# A minibinder on the helical face of a flavin reductase like protein

The surface covered by this binder, on a flavin reductase like domain-containing protein from Actinomycetaceae, consisted mainly of short helices and their adjoining loops. It combined nonpolar side chains, exposed backbone and several charged groups. The 93-residue minibinder met it with two helices and the loop between them.

Target sequence: MEFTSIPTDKWEWHPSPLPSQITLVTSRGADGALDLAPKSCLAVMAFDPLTVGFACNRGHTTYQNIVRTGEFVVNVLPEGLAPLAWAIIAFQGQERIDASGLTFLESKRVAVPRIAECTAHLECEFDDAVAFESGEAFVYGRVLAADILSEAVGAGERGYRLLDPCFYLDGGWAGMGAAKRPEA

Starting binder sequence: MSEEEKEEKQEKRDAKIKEIFDIIEDNIEDWAEKYKDDKAMFKMVAKVNVRFLRNLTKYVKEKNKEYFKKKRKRIVKLFGKKGDISPEELEKN

All structures and binding effects described here were computed, not measured. Each trial made one or two replacements in the current lead, the best binder up to that point, and was judged against it.

## Isoleucine in place of Val48

For the variant with isoleucine in place of Val48, the predicted strength of binding shrank. Both side chains, on the binder's second helix, rested against target Leu81 and Glu117, while binder Phe52 lost touch with target Ile88. The extra bulk found no new partner, but the contacts did not clearly explain the decline. The starting design remained the current lead.

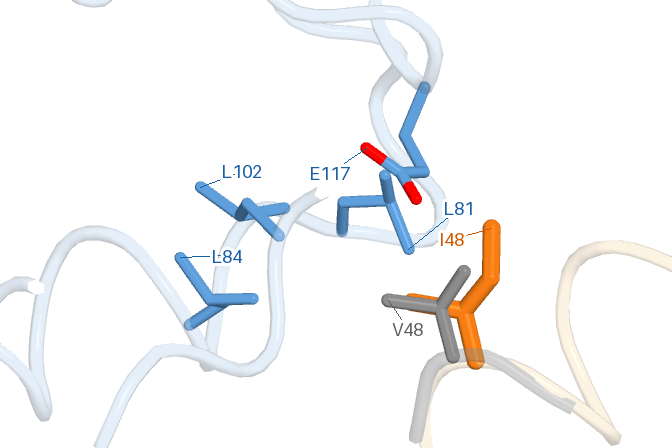
Isoleucine (orange) in place of binder Val48 (gray), with target Leu81, Leu84, Leu102 and Glu117 (blue). Here and below, any dashes link polar atoms that lie close in one sampled model; a bond that most other predictions lack is treated as absent in the text.

## Phenylalanine in place of Tyr59

Predicted affinity was essentially unchanged with phenylalanine in place of Tyr59. Either ring, farther along the second helix, lay against target Phe91, Glu95 and Ala99, suggesting that the hydroxyl contributed little. Binder Phe52 again lost target Ile88, here without evident cost. The replacement was not kept.

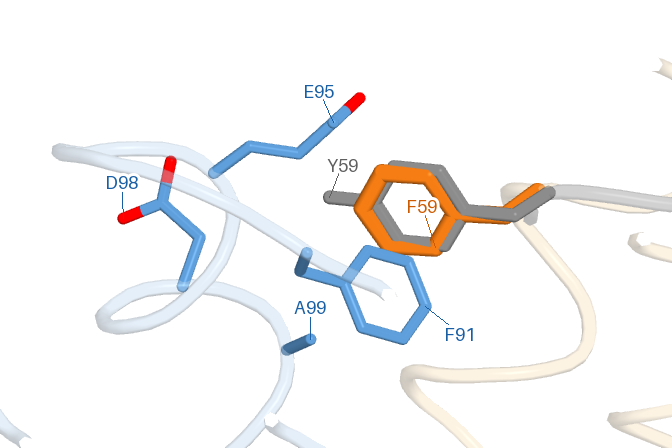
Phenylalanine in place of Tyr59, with target Phe91, Glu95, Asp98 and Ala99.

## Leucine in place of Lys34, tyrosine in place of Asn55

This trial put leucine in place of Lys34 and tyrosine in place of Asn55, and modelled affinity worsened. On the first helix, leucine touched target Glu79 but could not reproduce lysine's salt bridges to Glu79 and Asp164. On the second, tyrosine lay against target Asp98 and Ala99 without asparagine's hydrogen bonds to their backbone. Either loss could have been responsible, and the pair was discarded.

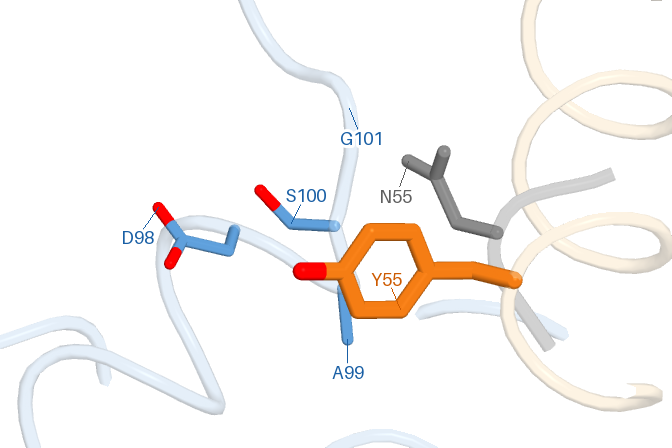
Tyrosine in place of Asn55, with target Asp98, Ala99, Ser100 and Gly101.

## Tyrosine in place of Lys16, methionine in place of Ile23

With tyrosine in place of Lys16 and methionine in place of Ile23, the computed interaction was reinforced. Both sat on the first helix. Lysine had only grazed target Ala90, whereas tyrosine settled against Trp86 and Ala90 and hydrogen-bonded to the Trp86 backbone. Methionine kept isoleucine's partners, target Pro83 and Trp173, and binder Asn27 also reached Trp173.

A ring bearing a hydroxyl suits a nonpolar patch with accessible backbone, although neither replacement was tested alone. This variant became the current lead.

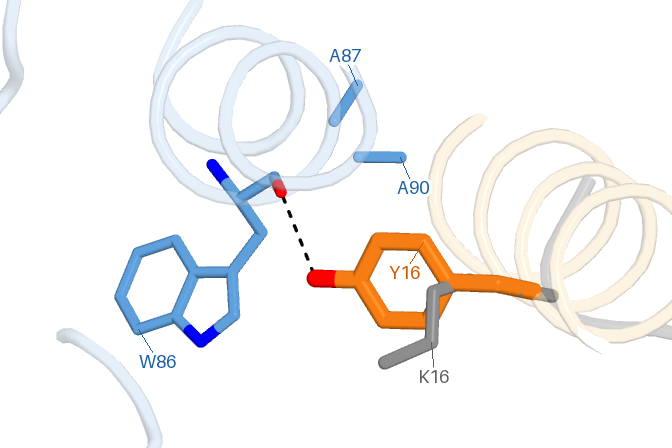
Tyrosine in place of Lys16, with target Trp86, Ala87 and Ala90.

## Tyrosine in place of Arg13, valine in place of Tyr59

Built into the current lead, tyrosine in place of Arg13 and valine in place of Tyr59 loosened predicted binding. Arginine, on the first helix, had touched target Ala90 and Phe91 and formed a salt bridge with Glu95; tyrosine kept only Ala90. Valine reached target Phe91 but not Glu95 or Ala99. Thinner coverage of this shared patch probably mattered, and neither replacement was kept.

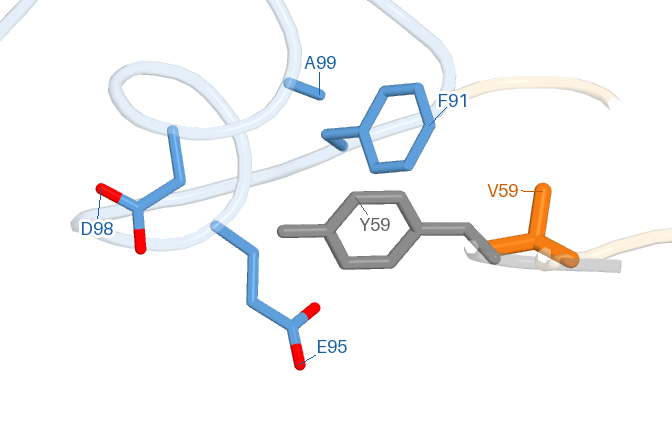
Valine in place of Tyr59, with target Phe91, Glu95, Asp98 and Ala99.

## Phenylalanine in place of Tyr59, beside Tyr16 and Met23

When phenylalanine in place of Tyr59 was tried in the newer background, the predicted strength of binding persisted. The ring still covered target Phe91, Glu95 and Ala99, so the hydroxyl again appeared dispensable. The current lead retained tyrosine.

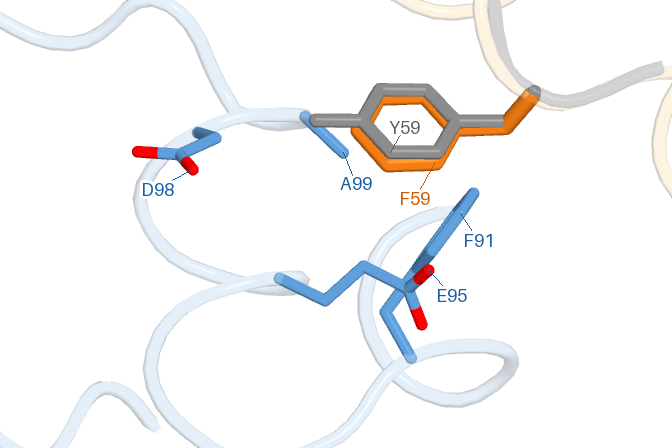
Phenylalanine in place of Tyr59, with target Phe91, Glu95, Asp98 and Ala99.

## Arginine in place of Lys34, alanine in place of Phe52

With arginine in place of Lys34 and alanine in place of Phe52, expected affinity was about the same. Arginine preserved the salt bridges to target Glu79 and Asp164 and added a hydrogen bond to the Met176 backbone. On the second helix, phenylalanine had covered target Leu84, Ala87, Ala99 and Ser100, a patch that alanine merely brushed. Either the large ring was dispensable or a gain offset its loss. The pair was not adopted.

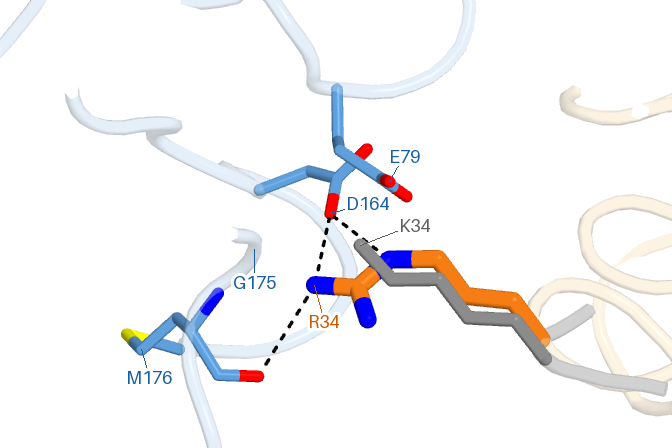
Arginine in place of Lys34, with target Glu79, Asp164, Gly175 and Met176.

## Proline in place of Lys34, arginine in place of Leu56

This trial introduced proline in place of Lys34 and arginine in place of Leu56, and predicted affinity worsened sharply. Proline gave up the salt bridges and made only faint contact with target Arg161. Lacking a backbone NH, it may also have disturbed the first helix. Arginine, on the second helix, kept leucine's contact with target Phe91 but brought charge to a nonpolar partner. The two effects could not be separated, and both replacements were dropped.

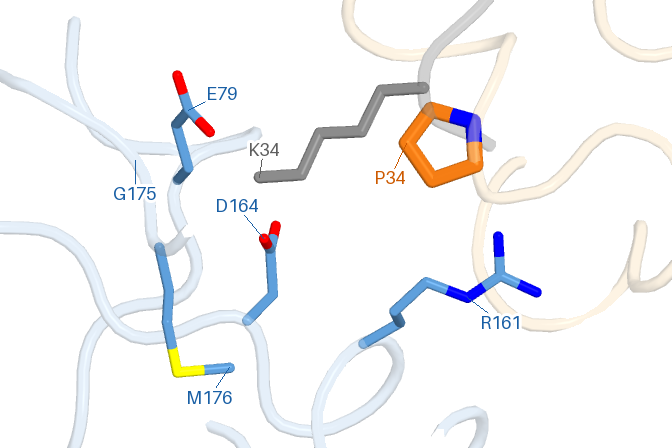
Proline in place of Lys34, with target Glu79, Arg161, Asp164, Gly175 and Met176.

## Asparagine in place of Arg13, serine in place of Tyr59

With asparagine in place of Arg13 and serine in place of Tyr59, the modelled interaction was undermined. Asparagine lost the salt bridge to target Glu95 and scarcely reached Ala90, while serine touched only Phe91. As in the earlier trial at these positions, shorter side chains seemed to leave the patch poorly covered. The current lead stood.

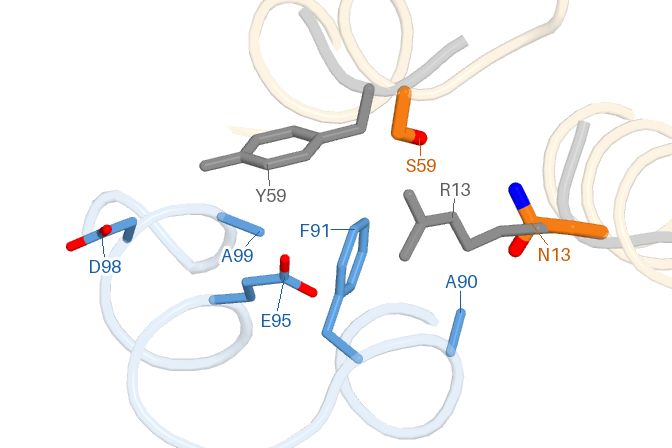
Serine in place of Tyr59 and asparagine in place of Arg13, with target Ala90, Phe91, Glu95, Asp98 and Ala99.

## Asparagine in place of Asp38, phenylalanine in place of Tyr59

Introduced together, asparagine in place of Asp38 and phenylalanine in place of Tyr59 preserved predicted binding. Aspartate, in the binder's connecting loop, had formed a salt bridge with target Arg158 and leaned against Leu162; asparagine only skimmed them. Phenylalanine kept tyrosine's contacts and had been neutral alone, so the salt bridge appeared expendable. Neither replacement was carried forward.

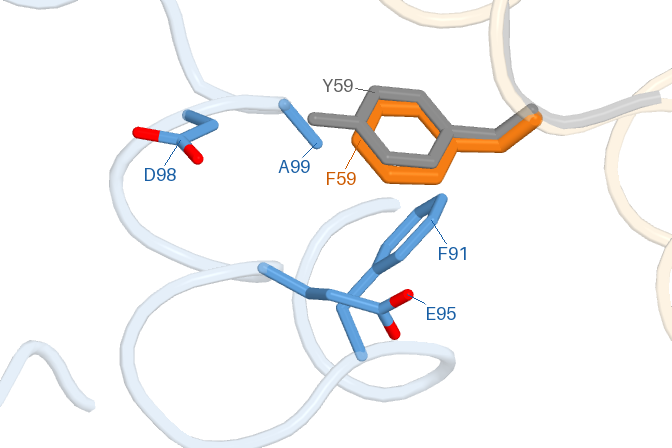
Phenylalanine in place of Tyr59, with target Phe91, Glu95, Asp98 and Ala99.

## Histidine in place of Tyr59

For the variant with histidine in place of Tyr59, the computed strength of binding held steady. The smaller ring still spanned target Phe91, Glu95 and Ala99, and it added a hydrogen bond to Glu95. That bond brought no net advantage, perhaps because water could satisfy these polar groups equally well. Tyrosine stayed.

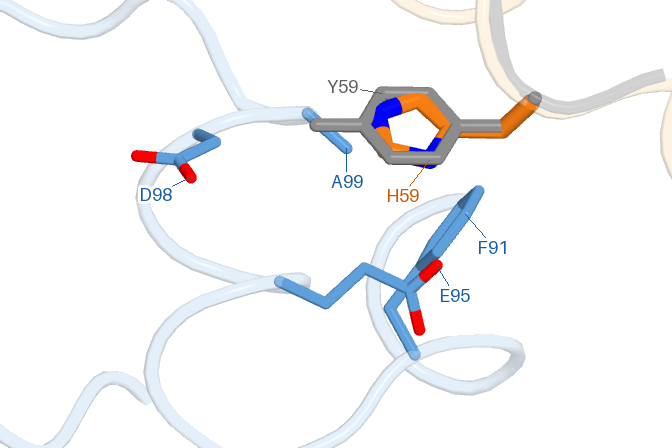
Histidine in place of Tyr59, with target Phe91, Glu95, Asp98 and Ala99.

## Isoleucine in place of Tyr16 and of Asp38

With isoleucine in place of both Tyr16 and Asp38, predicted affinity was greatly reduced. No reliable bound arrangement emerged, so the new contacts could not be read. Isoleucine could supply neither tyrosine's hydrogen bond to target Trp86 nor aspartate's salt bridge to Arg158. Since that bridge had seemed expendable, losing the tyrosine or putting a branched, nonpolar residue in the loop were likelier causes. The variant was discarded.

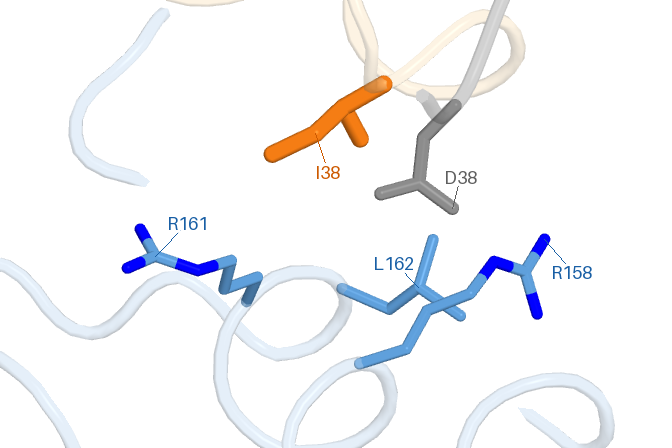
Isoleucine in place of Asp38, with target Arg158, Arg161 and Leu162.

## Asparagine in place of Arg13, tryptophan in place of Tyr35

This trial combined asparagine in place of Arg13 with tryptophan in place of Tyr35, and expected affinity worsened. Asparagine made no lasting contact with the target. Tryptophan, on the first helix, still lay against target Gly80 and Asp164, but traded tyrosine's hydrogen bonds to them for one to the Arg161 backbone. Either replacement might have caused the decline, and neither was kept.

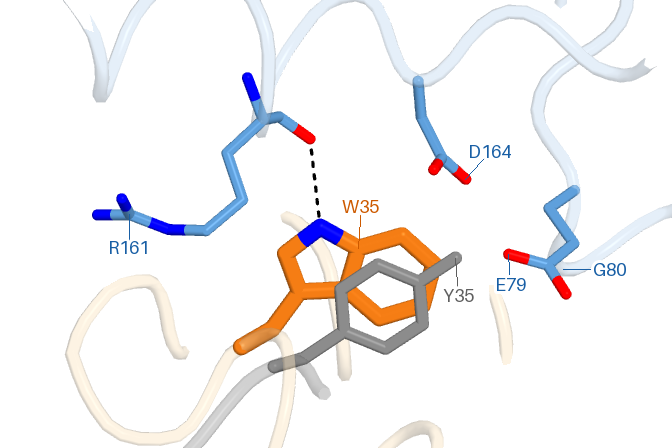
Tryptophan in place of Tyr35, with target Glu79, Gly80, Arg161 and Asp164.

## Methionine in place of Phe52

With methionine in place of Phe52, the predicted interaction was reinforced. Methionine kept target Leu84 and Ala87 while releasing Ala99 and Ser100. Elsewhere, binder Met23 reached target Trp86, and binder Met44 met target Leu81 and Glu117.

A flexible, nonpolar chain may have let the helices seat more comfortably than the rigid ring did. The Met44 contacts were not a sufficient explanation, having also appeared in variants predicted to bind more weakly. This design became the current lead.

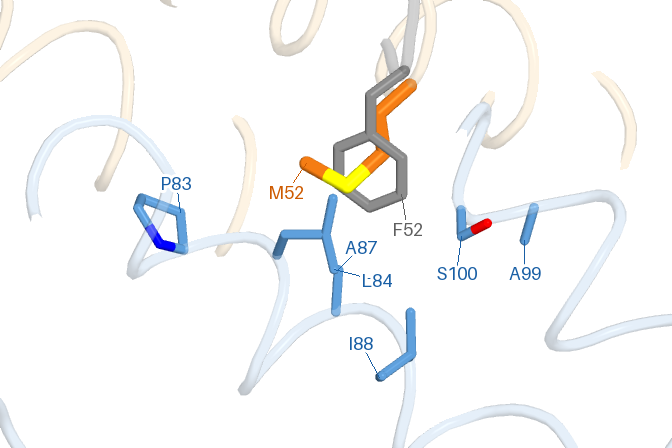
Methionine in place of Phe52, with target Pro83, Leu84, Ala87, Ile88, Ala99 and Ser100.

## Arginine in place of Met52

Engineered into the current lead, arginine in place of Met52 greatly loosened modelled binding. It kept target Leu84 and Ala87 and gained Ser100, including a hydrogen bond to its backbone, while binder Asp38 gained a salt bridge to target Arg161. The cost of confining a charge against nonpolar residues probably outweighed these additions. Methionine was retained.

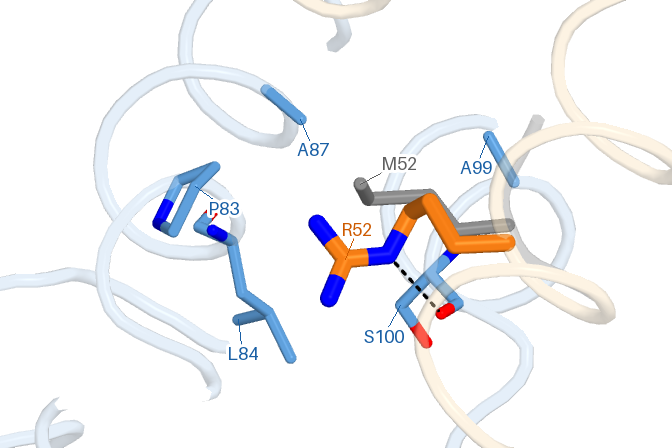
Arginine in place of Met52, with target Pro83, Leu84, Ala87, Ala99 and Ser100.

## The resulting design

The best design overall carried tyrosine in place of Lys16, methionine in place of Ile23 and methionine in place of Phe52. It was predicted to bind better than the starting design, with a confidently modelled interface.

Final binder sequence: MSEEEKEEKQEKRDAYIKEIFDMIEDNIEDWAEKYKDDKAMFKMVAKVNVRMLRNLTKYVKEKNKEYFKKKRKRIVKLFGKKGDISPEELEKN

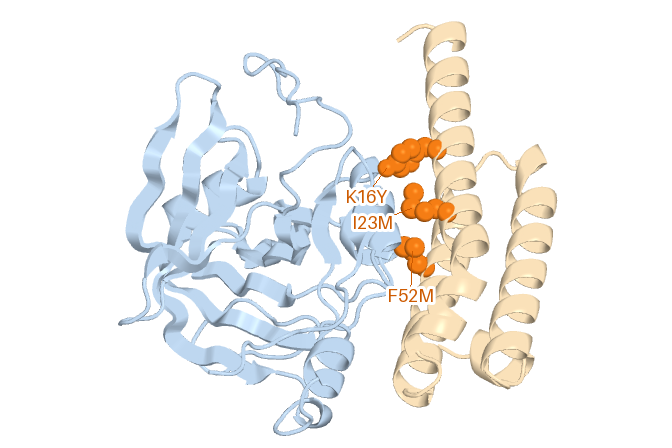
The final complex, with the target pale blue, the binder pale orange and the side chains that differ from the start as orange spheres.

## What this target wants from a binder

The predictions favored uncharged side chains over the target's nonpolar stretch from Pro83 to Ala90 and nearby Trp173. Binder Tyr16 and Met23, favored as a pair, covered it alongside the untested Ile20, Ile24 and Trp31. Position 52 gave the clearest lesson, with flexible methionine preferred to phenylalanine and arginine strongly disfavored. At position 48, valine was preferred to the larger isoleucine.

Around this center, the predictions favored keeping a positive charge at binder position 34, facing target Glu79 and Asp164, and the hydrogen bonds of binder Tyr35 and Asn55, although this evidence came from paired replacements. Position 59 accepted tyrosine, phenylalanine or histidine against target Phe91 and Glu95, and position 38 tolerated asparagine.

The combinations to avoid were those that replaced binder Arg13 while shrinking Tyr59 or enlarging Tyr35, put proline at 34 with arginine at 56, or put isoleucine at both 16 and 38. An added hydrogen bond did not by itself improve predicted binding; the match between a side chain and its surroundings appeared to matter more.